The target is a ribonuclease R winged-helix domain-containing protein from Paraburkholderia.

Target sequence: MKRDQDLLWGILAVLEASEKGDENDDSIAAALGKTHPDVSFEAIRHHLLLLDDRGLAVQHGAGNWRITDIGHNAVASNPAHVTHMHTRLNQ

Starting nanobody binder, numbered sequentially along the chain: QVQLQESGGGLVQAGGSLRLSCVASGRSISNDVMVWFRQAPGKERKFVAAILKGATRYAESVKGRFTISRDNAKNTVHLQMNSLKPEDTAVYYCHSVDLASWRDYWGKGTQVTVSS

Modelled complex:
């Protein structure tokens, strides 16, 4: 069973690491496939909506997402989670 | 036991102002994402504003009229609502997200009614 917390942090880590400033659904799913190989697009979108509901991420056009200043502060306040996710995302 | 208690709601004429407060007890909210939501009758609960460590975010419909702030010494978050409109009529809920666990807490809500 996947942990919702790990997926939430994983999504934020992917969005924060984006050099383009946003990521589409497919790019997020591809990056998370390295750490969450069983996660569905529906689960990723659901968790993106949970982040959006709380102001940590925002949808920028259909299927494109970016981290907000609140999301950046959440990551900065929880460096252990981010360091772990960045390590796994970079292989 | 963690509790969030909203206050400051009421009846106000269009163009008026209200200041909502949410006092937390049972834990410190200084490191939480604090969020205001609102729910009009028969509608889904909708995001209004959020704050974490000085960063803020607002729903487009309230930008320039509402200001979220926090007083960590009093374990309190505020929503200053100016230039109120009838469409702002809703129950306003305080919400906290504990980022260590992603556990969240909800207040019971406070009614805001804006008459034309």
């Amino acid at each position: 069973m996947k942990r919702d917390q790990d997926l939430l942090w994983g999504i934020l880590a992917v969005l924060e690491a984006s050099e383009k400033g946003d990521e589409n659904d497919d790019s997020i799913a591809a990056a998370l496939g390295k750490t969450h190989p069983d996660v569905s697009f529906e689960a990723i979108r659901h968790h993106l909506l949970l982040l959006d509901d709380r102001g940590l991420a925002v949808q920028h056009g259909a299927g494109n997402w970016r981290i907000t200043d609140i999301g950046h502060n959440a990551v900065a306040s929880n460096p252990a989670h981010v360091t772990h996710m960045h390590t796994r995302l970079n292989q | 036991q963690v509790q969030l208690q909203e206050s400051g709601g009421g009846l106000v004429q269009a163009g008026g102002s209200l200041r909502l407060s949410c006092v937390a007890s049972g834990r410190s909210i200084s490191n939480d994402v604090m969020v205001w939501f609102r729910q009009a009758p028969g509608k889904e609960r909708k995001f209004v504003a959020a704050i974490l460590k000085g960063a803020t975010r607002y729903a487009e419909s309230v930008k320039g009229r509402f200001t979220i702030s926090r007083d960590n010494a009093k374990n309190t978050v505020h929503l200053q609502m100016n230039s109120l409109k009838p469409e702002d009529t809703a129950v306003y809920y305080c919400h906290s997200v504990d980022l260590a666990s992603w556990r969240d807490y909800w207040g019971k809500g406070t009614q805001v009614t804006v008459s034309s």

All structures and binding outcomes here are computed predictions, not measurements.

What happens with L99S and S101K in the binder's CDR3 loop? In the starting design, our first baseline, L99 rests against target A74, and S101 makes a backbone hydrogen bond with target Q5.

Result: This variant is a far poorer predicted binder, with no reliable placement on the target. Losing leucine's nonpolar surface or adding a long, charged lysine could be responsible.

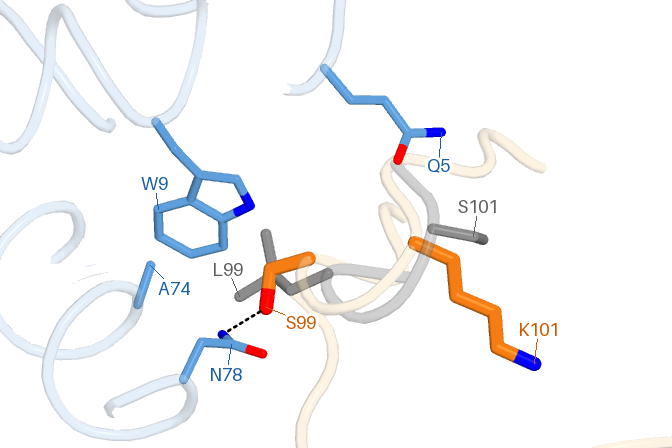
L99S and S101K, with old side chains in gray, new ones in orange and target Q5, W9, A74 and N78 in blue. Throughout, dashed lines are the polar contacts of just the one model drawn; the text counts only contacts that most of the models share.

How does K53L in CDR2 fare alongside L99G? Binder K53 lies against target N73 and shares a backbone hydrogen bond with it, while L99 meets target A74.

Result: The pair gives a much poorer predicted binder whose position is uncertain. Glycine removes a side chain and may loosen CDR3, though its effect is not isolated.

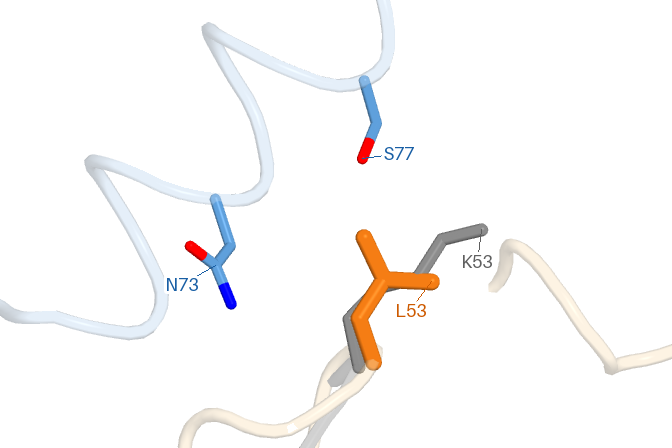
Binder K53L beside target N73 and S77.

What does W102F do alone? This CDR3 tryptophan nestles among target helix residues Q5, L8, W9, L12 and L51.

Result: The variant is a far poorer predicted binder, and its contacts cannot be trusted. Phenylalanine is aromatic too, but its smaller ring probably fills this mostly hydrophobic pocket less completely.

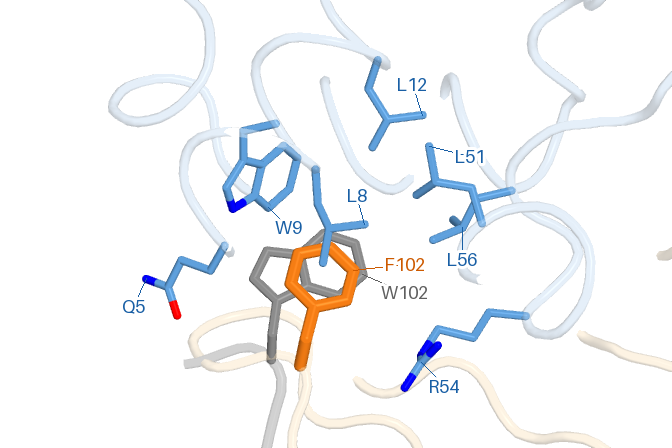
Binder W102F among target Q5, L8, W9, L12, L51, R54 and L56.

What if L99I and A100R accompany W102F? In the baseline, L99 touches target A74, A100 grazes target Q5, and W102 occupies its pocket.

Result: Again we get a much poorer predicted binder, without a dependable model of the complex. W102F alone already causes a large drop, so this says little about its companions.

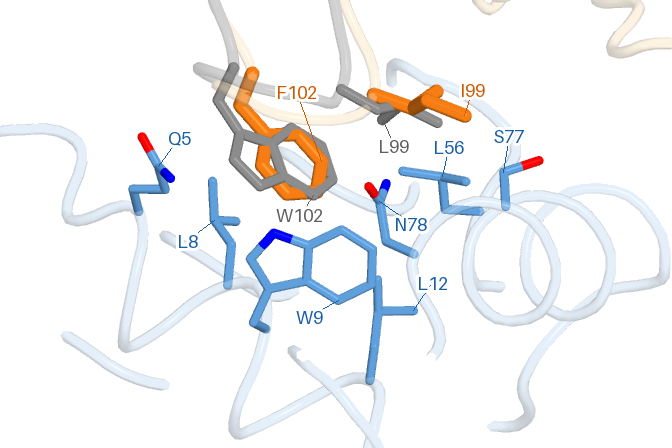
Binder W102F and L99I with target Q5, L8, W9, L12, L56, S77 and N78.

How do R57I and L99K affect the design? R57, in CDR2, lies along target G55, V58 and T68, and L99 contacts target A74.

Result: Together they make a far poorer predicted binder with no clear binding position. Isoleucine lacks arginine's reach and charge, while lysine brings charge to a nonpolar contact; either could matter.

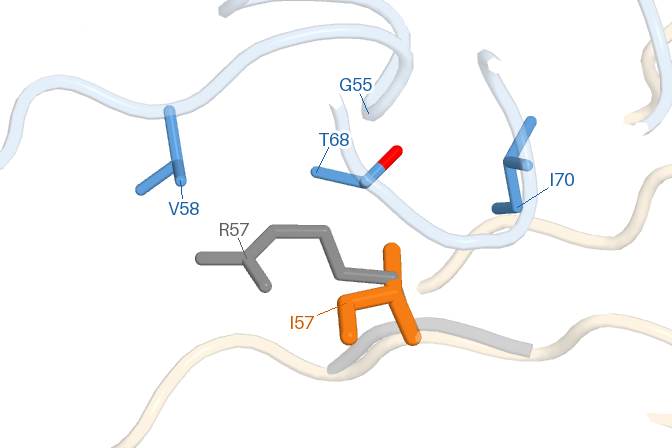
Binder R57I, superimposed on the baseline's pose, with target G55, V58, T68 and I70.

What follows from V33A, A50K and S101Y? V33 in CDR1 contacts target I70, A50 in CDR2 skims target R54 and I70, and S101 hydrogen-bonds to target Q5.

Result: A much poorer predicted binder emerges, and it cannot be placed with confidence. Lysine near target R54 may bring crowding and charge repulsion, but the three effects cannot be separated.

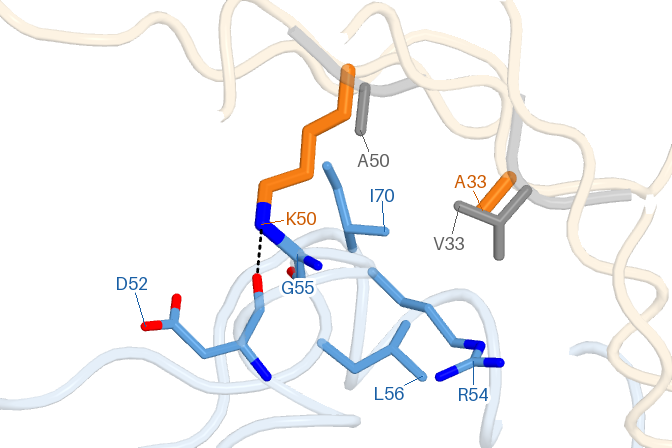
Binder A50K and V33A with target D52, R54, G55, L56 and I70.

What about L52K by itself? This CDR2 leucine sits against target helix residues I70, N73 and A74, with a backbone hydrogen bond to N73.

Result: The single replacement yields a far poorer predicted binder, lacking a credible pose. The likely reason is the cost of partly burying a charge against nonpolar I70 and A74.

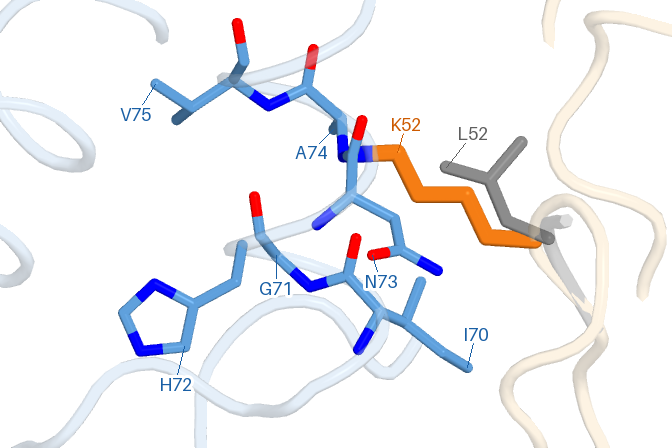
Binder L52K, superimposed on the baseline's pose, with target I70 through V75.

How does the binder respond to V35K with L99Y? V35, in CDR1, only brushes target D53 and R54, and L99 rests on target A74.

Result: It becomes a much poorer predicted binder, with an unresolved interface. Lysine could be repelled by R54 despite the nearby aspartate, or tyrosine could be too bulky. The starting design remains the baseline.

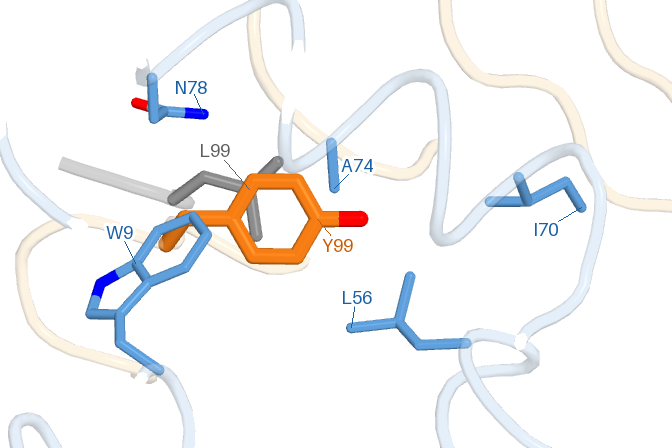
Binder L99Y with target W9, L56, I70, A74 and N78.

What comes of combining L52M, K53L and H95F? Binder L52 contacts target I70, N73 and A74, and both it and K53 form backbone hydrogen bonds with N73. H95, at the base of CDR3, scarcely reaches target R54.

Result: This is a better predicted binder, and all three replacements enter the baseline. M52 preserves leucine's contacts, while L53 stays against N73 without the hydrogen bond. F95 now presses on target R54, as does binder V35, and binder F37 meets target D53. Closer packing around R54 may explain the gain, although no replacement can be credited individually.

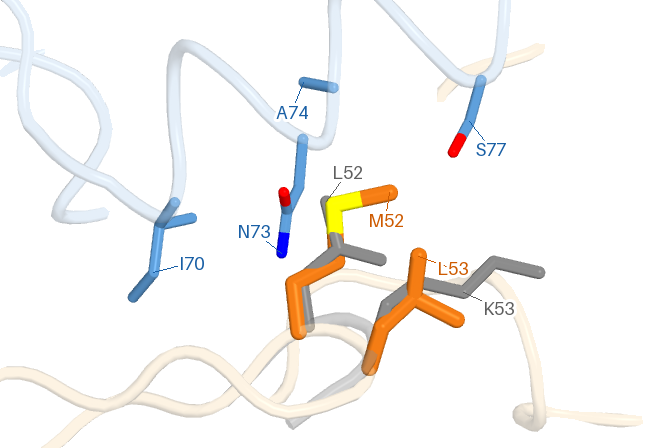
Binder L52M and K53L with target I70, N73, A74 and S77.

On this baseline, what is the effect of L99F? The binder's leucine touches target A74.

Result: The variant is a poorer predicted binder and is set aside. F99 reaches target W9 and L56 as well as A74, while binder R57 gains a salt bridge to target D52 and leaves T68. The larger ring may shift the fit, so touching more residues need not help.

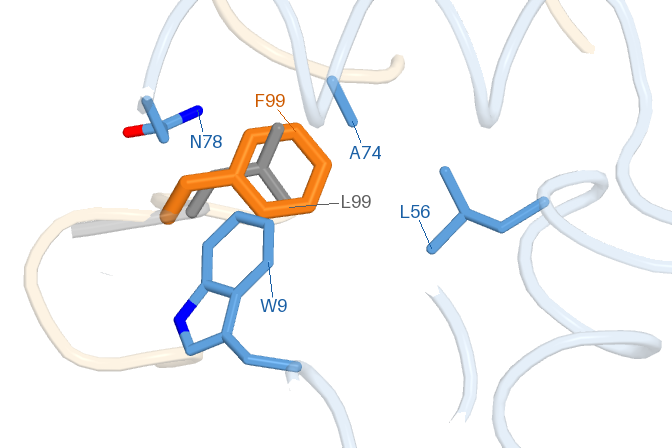
Binder L99F with target W9, L56, A74 and N78.

What does A100P change? This CDR3 alanine makes only glancing contact with target Q5.

Result: Proline gives a better predicted binder and joins the baseline. P100 lies against target W9 and H81 and forms a backbone hydrogen bond with W9. Its ring adds nonpolar surface and restricts the backbone, plausibly holding the loop in a suitable shape.

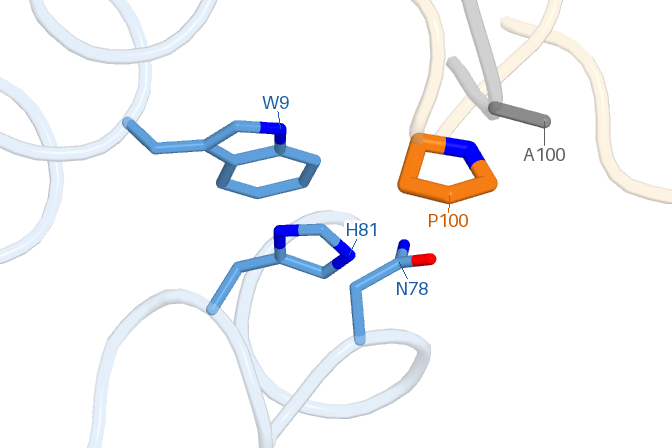
Binder A100P with target W9, N78 and H81.

And what of L99P, one position earlier? Binder L99 now contacts both W9 and A74 on the target.

Result: Here proline makes a far poorer predicted binder, so leucine stays. P99 touches the same residues, but P100 loses its packing and hydrogen bond with W9 while gaining target N78, and binder F37 parts from target D53. Consecutive prolines probably distort the loop.

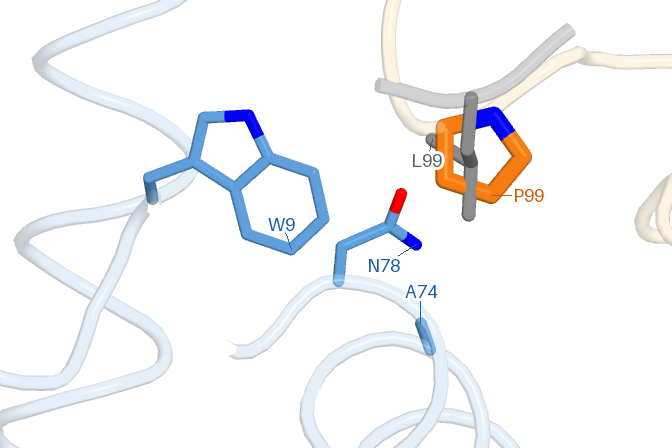
Binder L99P with target W9, A74 and N78.

How does the charge reversal R103D play out? This CDR3 arginine has no persistent contact with the target.

Result: The variant is about as good a predicted binder as the baseline, which is kept. D103 likewise finds no lasting partner, which may explain the indifference. Elsewhere, binder R57 trades target T68 for a salt bridge with D52, and binder W102 adds contact with target R54.

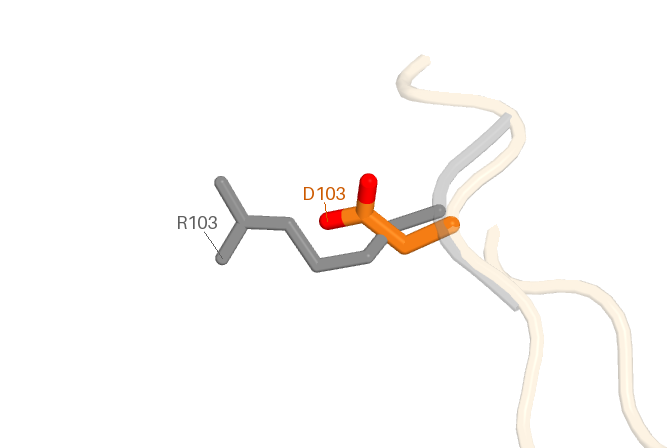
Binder R103D, with no target residue near enough to show.

What do A55V, S101D and W102F do together? A55 in CDR2 touches target D69 and I70, S101 hydrogen-bonds to target Q5, and W102 contacts target Q5, L8, W9, L12, L51 and L56.

Result: They produce a poorer predicted binder and are not kept. V55 and D101 retain their predecessors' contacts. F102 gains a backbone hydrogen bond to target R3 but loses Q5 and L12. That fits an underfilled pocket, though the other replacements may contribute.

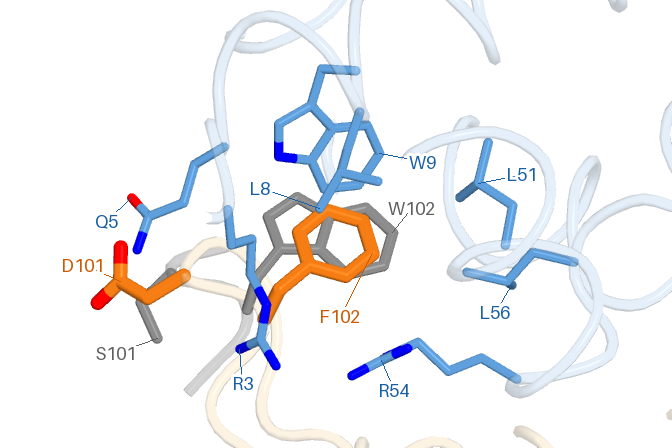
Binder W102F and S101D with target R3, Q5, L8, W9, L51, R54 and L56.

Where do M52L, R57Y and W102I lead? Binder M52 sits on target I70, N73 and A74, R57 runs along target G55, V58 and T68, and W102 fills its pocket.

Result: The outcome is a far poorer predicted binder with no trustworthy pose, leaving the baseline unchanged. Losing tryptophan is a reasonable suspect, given W102F, but it is not isolated here.

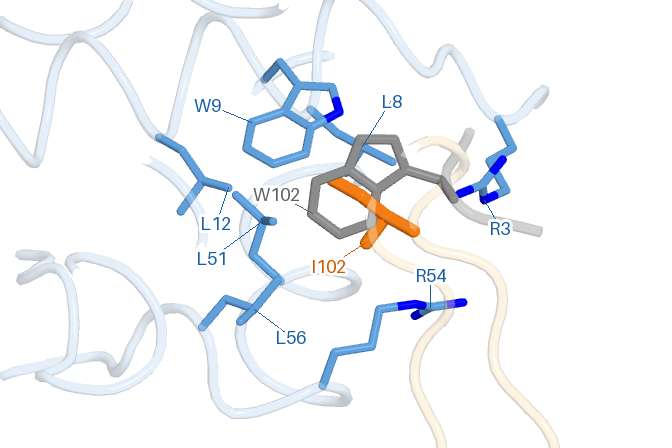
Binder W102I with target R3, L8, W9, L12, L51, R54 and L56.

What happens when D98E is paired with R103D? Neither CDR3 residue touches the target consistently.

Result: This variant is a better predicted binder and becomes the baseline. Neither new residue makes a steady contact, so contacts do not explain the gain. Since R103D alone changes little, D98E or the combination appears to matter.

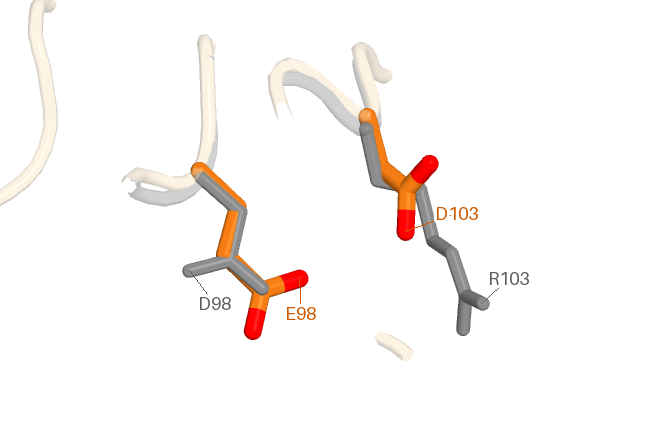
Binder R103D and D98E, with no target residue near enough to show.

The best design overall carries L52M, K53L, H95F, D98E, A100P and R103D. It is a far better predicted binder than the start, with a confidently modelled interface.

Final sequence: QVQLQESGGGLVQAGGSLRLSCVASGRSISNDVMVWFRQAPGKERKFVAAIMLGATRYAESVKGRFTISRDNAKNTVHLQMNSLKPEDTAVYYCFSVELPSWDDYWGKGTQVTVSS

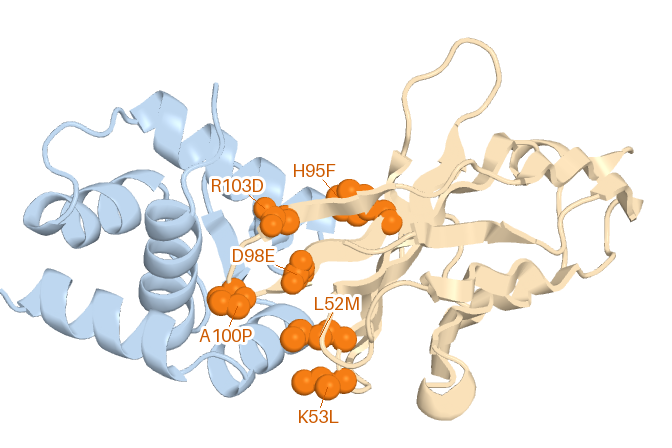
The final complex, with the target pale blue, the binder pale orange and side chains that differ from the start as orange spheres.

Against this target, the predictions favor a CDR3 anchored by a large aromatic, W102, in the pocket lined by target L8, W9, L12, L51 and L56. They also favor a medium-sized aliphatic residue, L99, followed by rigid P100 against target W9. Target R54 is surrounded by the binder's nonpolar V35, F95 and V97, while acidic D104 pairs with target R3 and R54.

Along the target helix spanning D69 to A74, the favored design presents nonpolar V33, M52, L53 and A55. Binder F47 covers target G55, and the long, positive R57 bridges to target D52. Several of these positions are never varied alone, or at all, so their requirements are less certain.

The predictions argue against a smaller residue at binder position 102, lysine at 52, and phenylalanine or proline at 99. Variants adding positive charge at 35, 50, 99, 100 or 101 are also poorer predicted binders, though each carries other replacements too.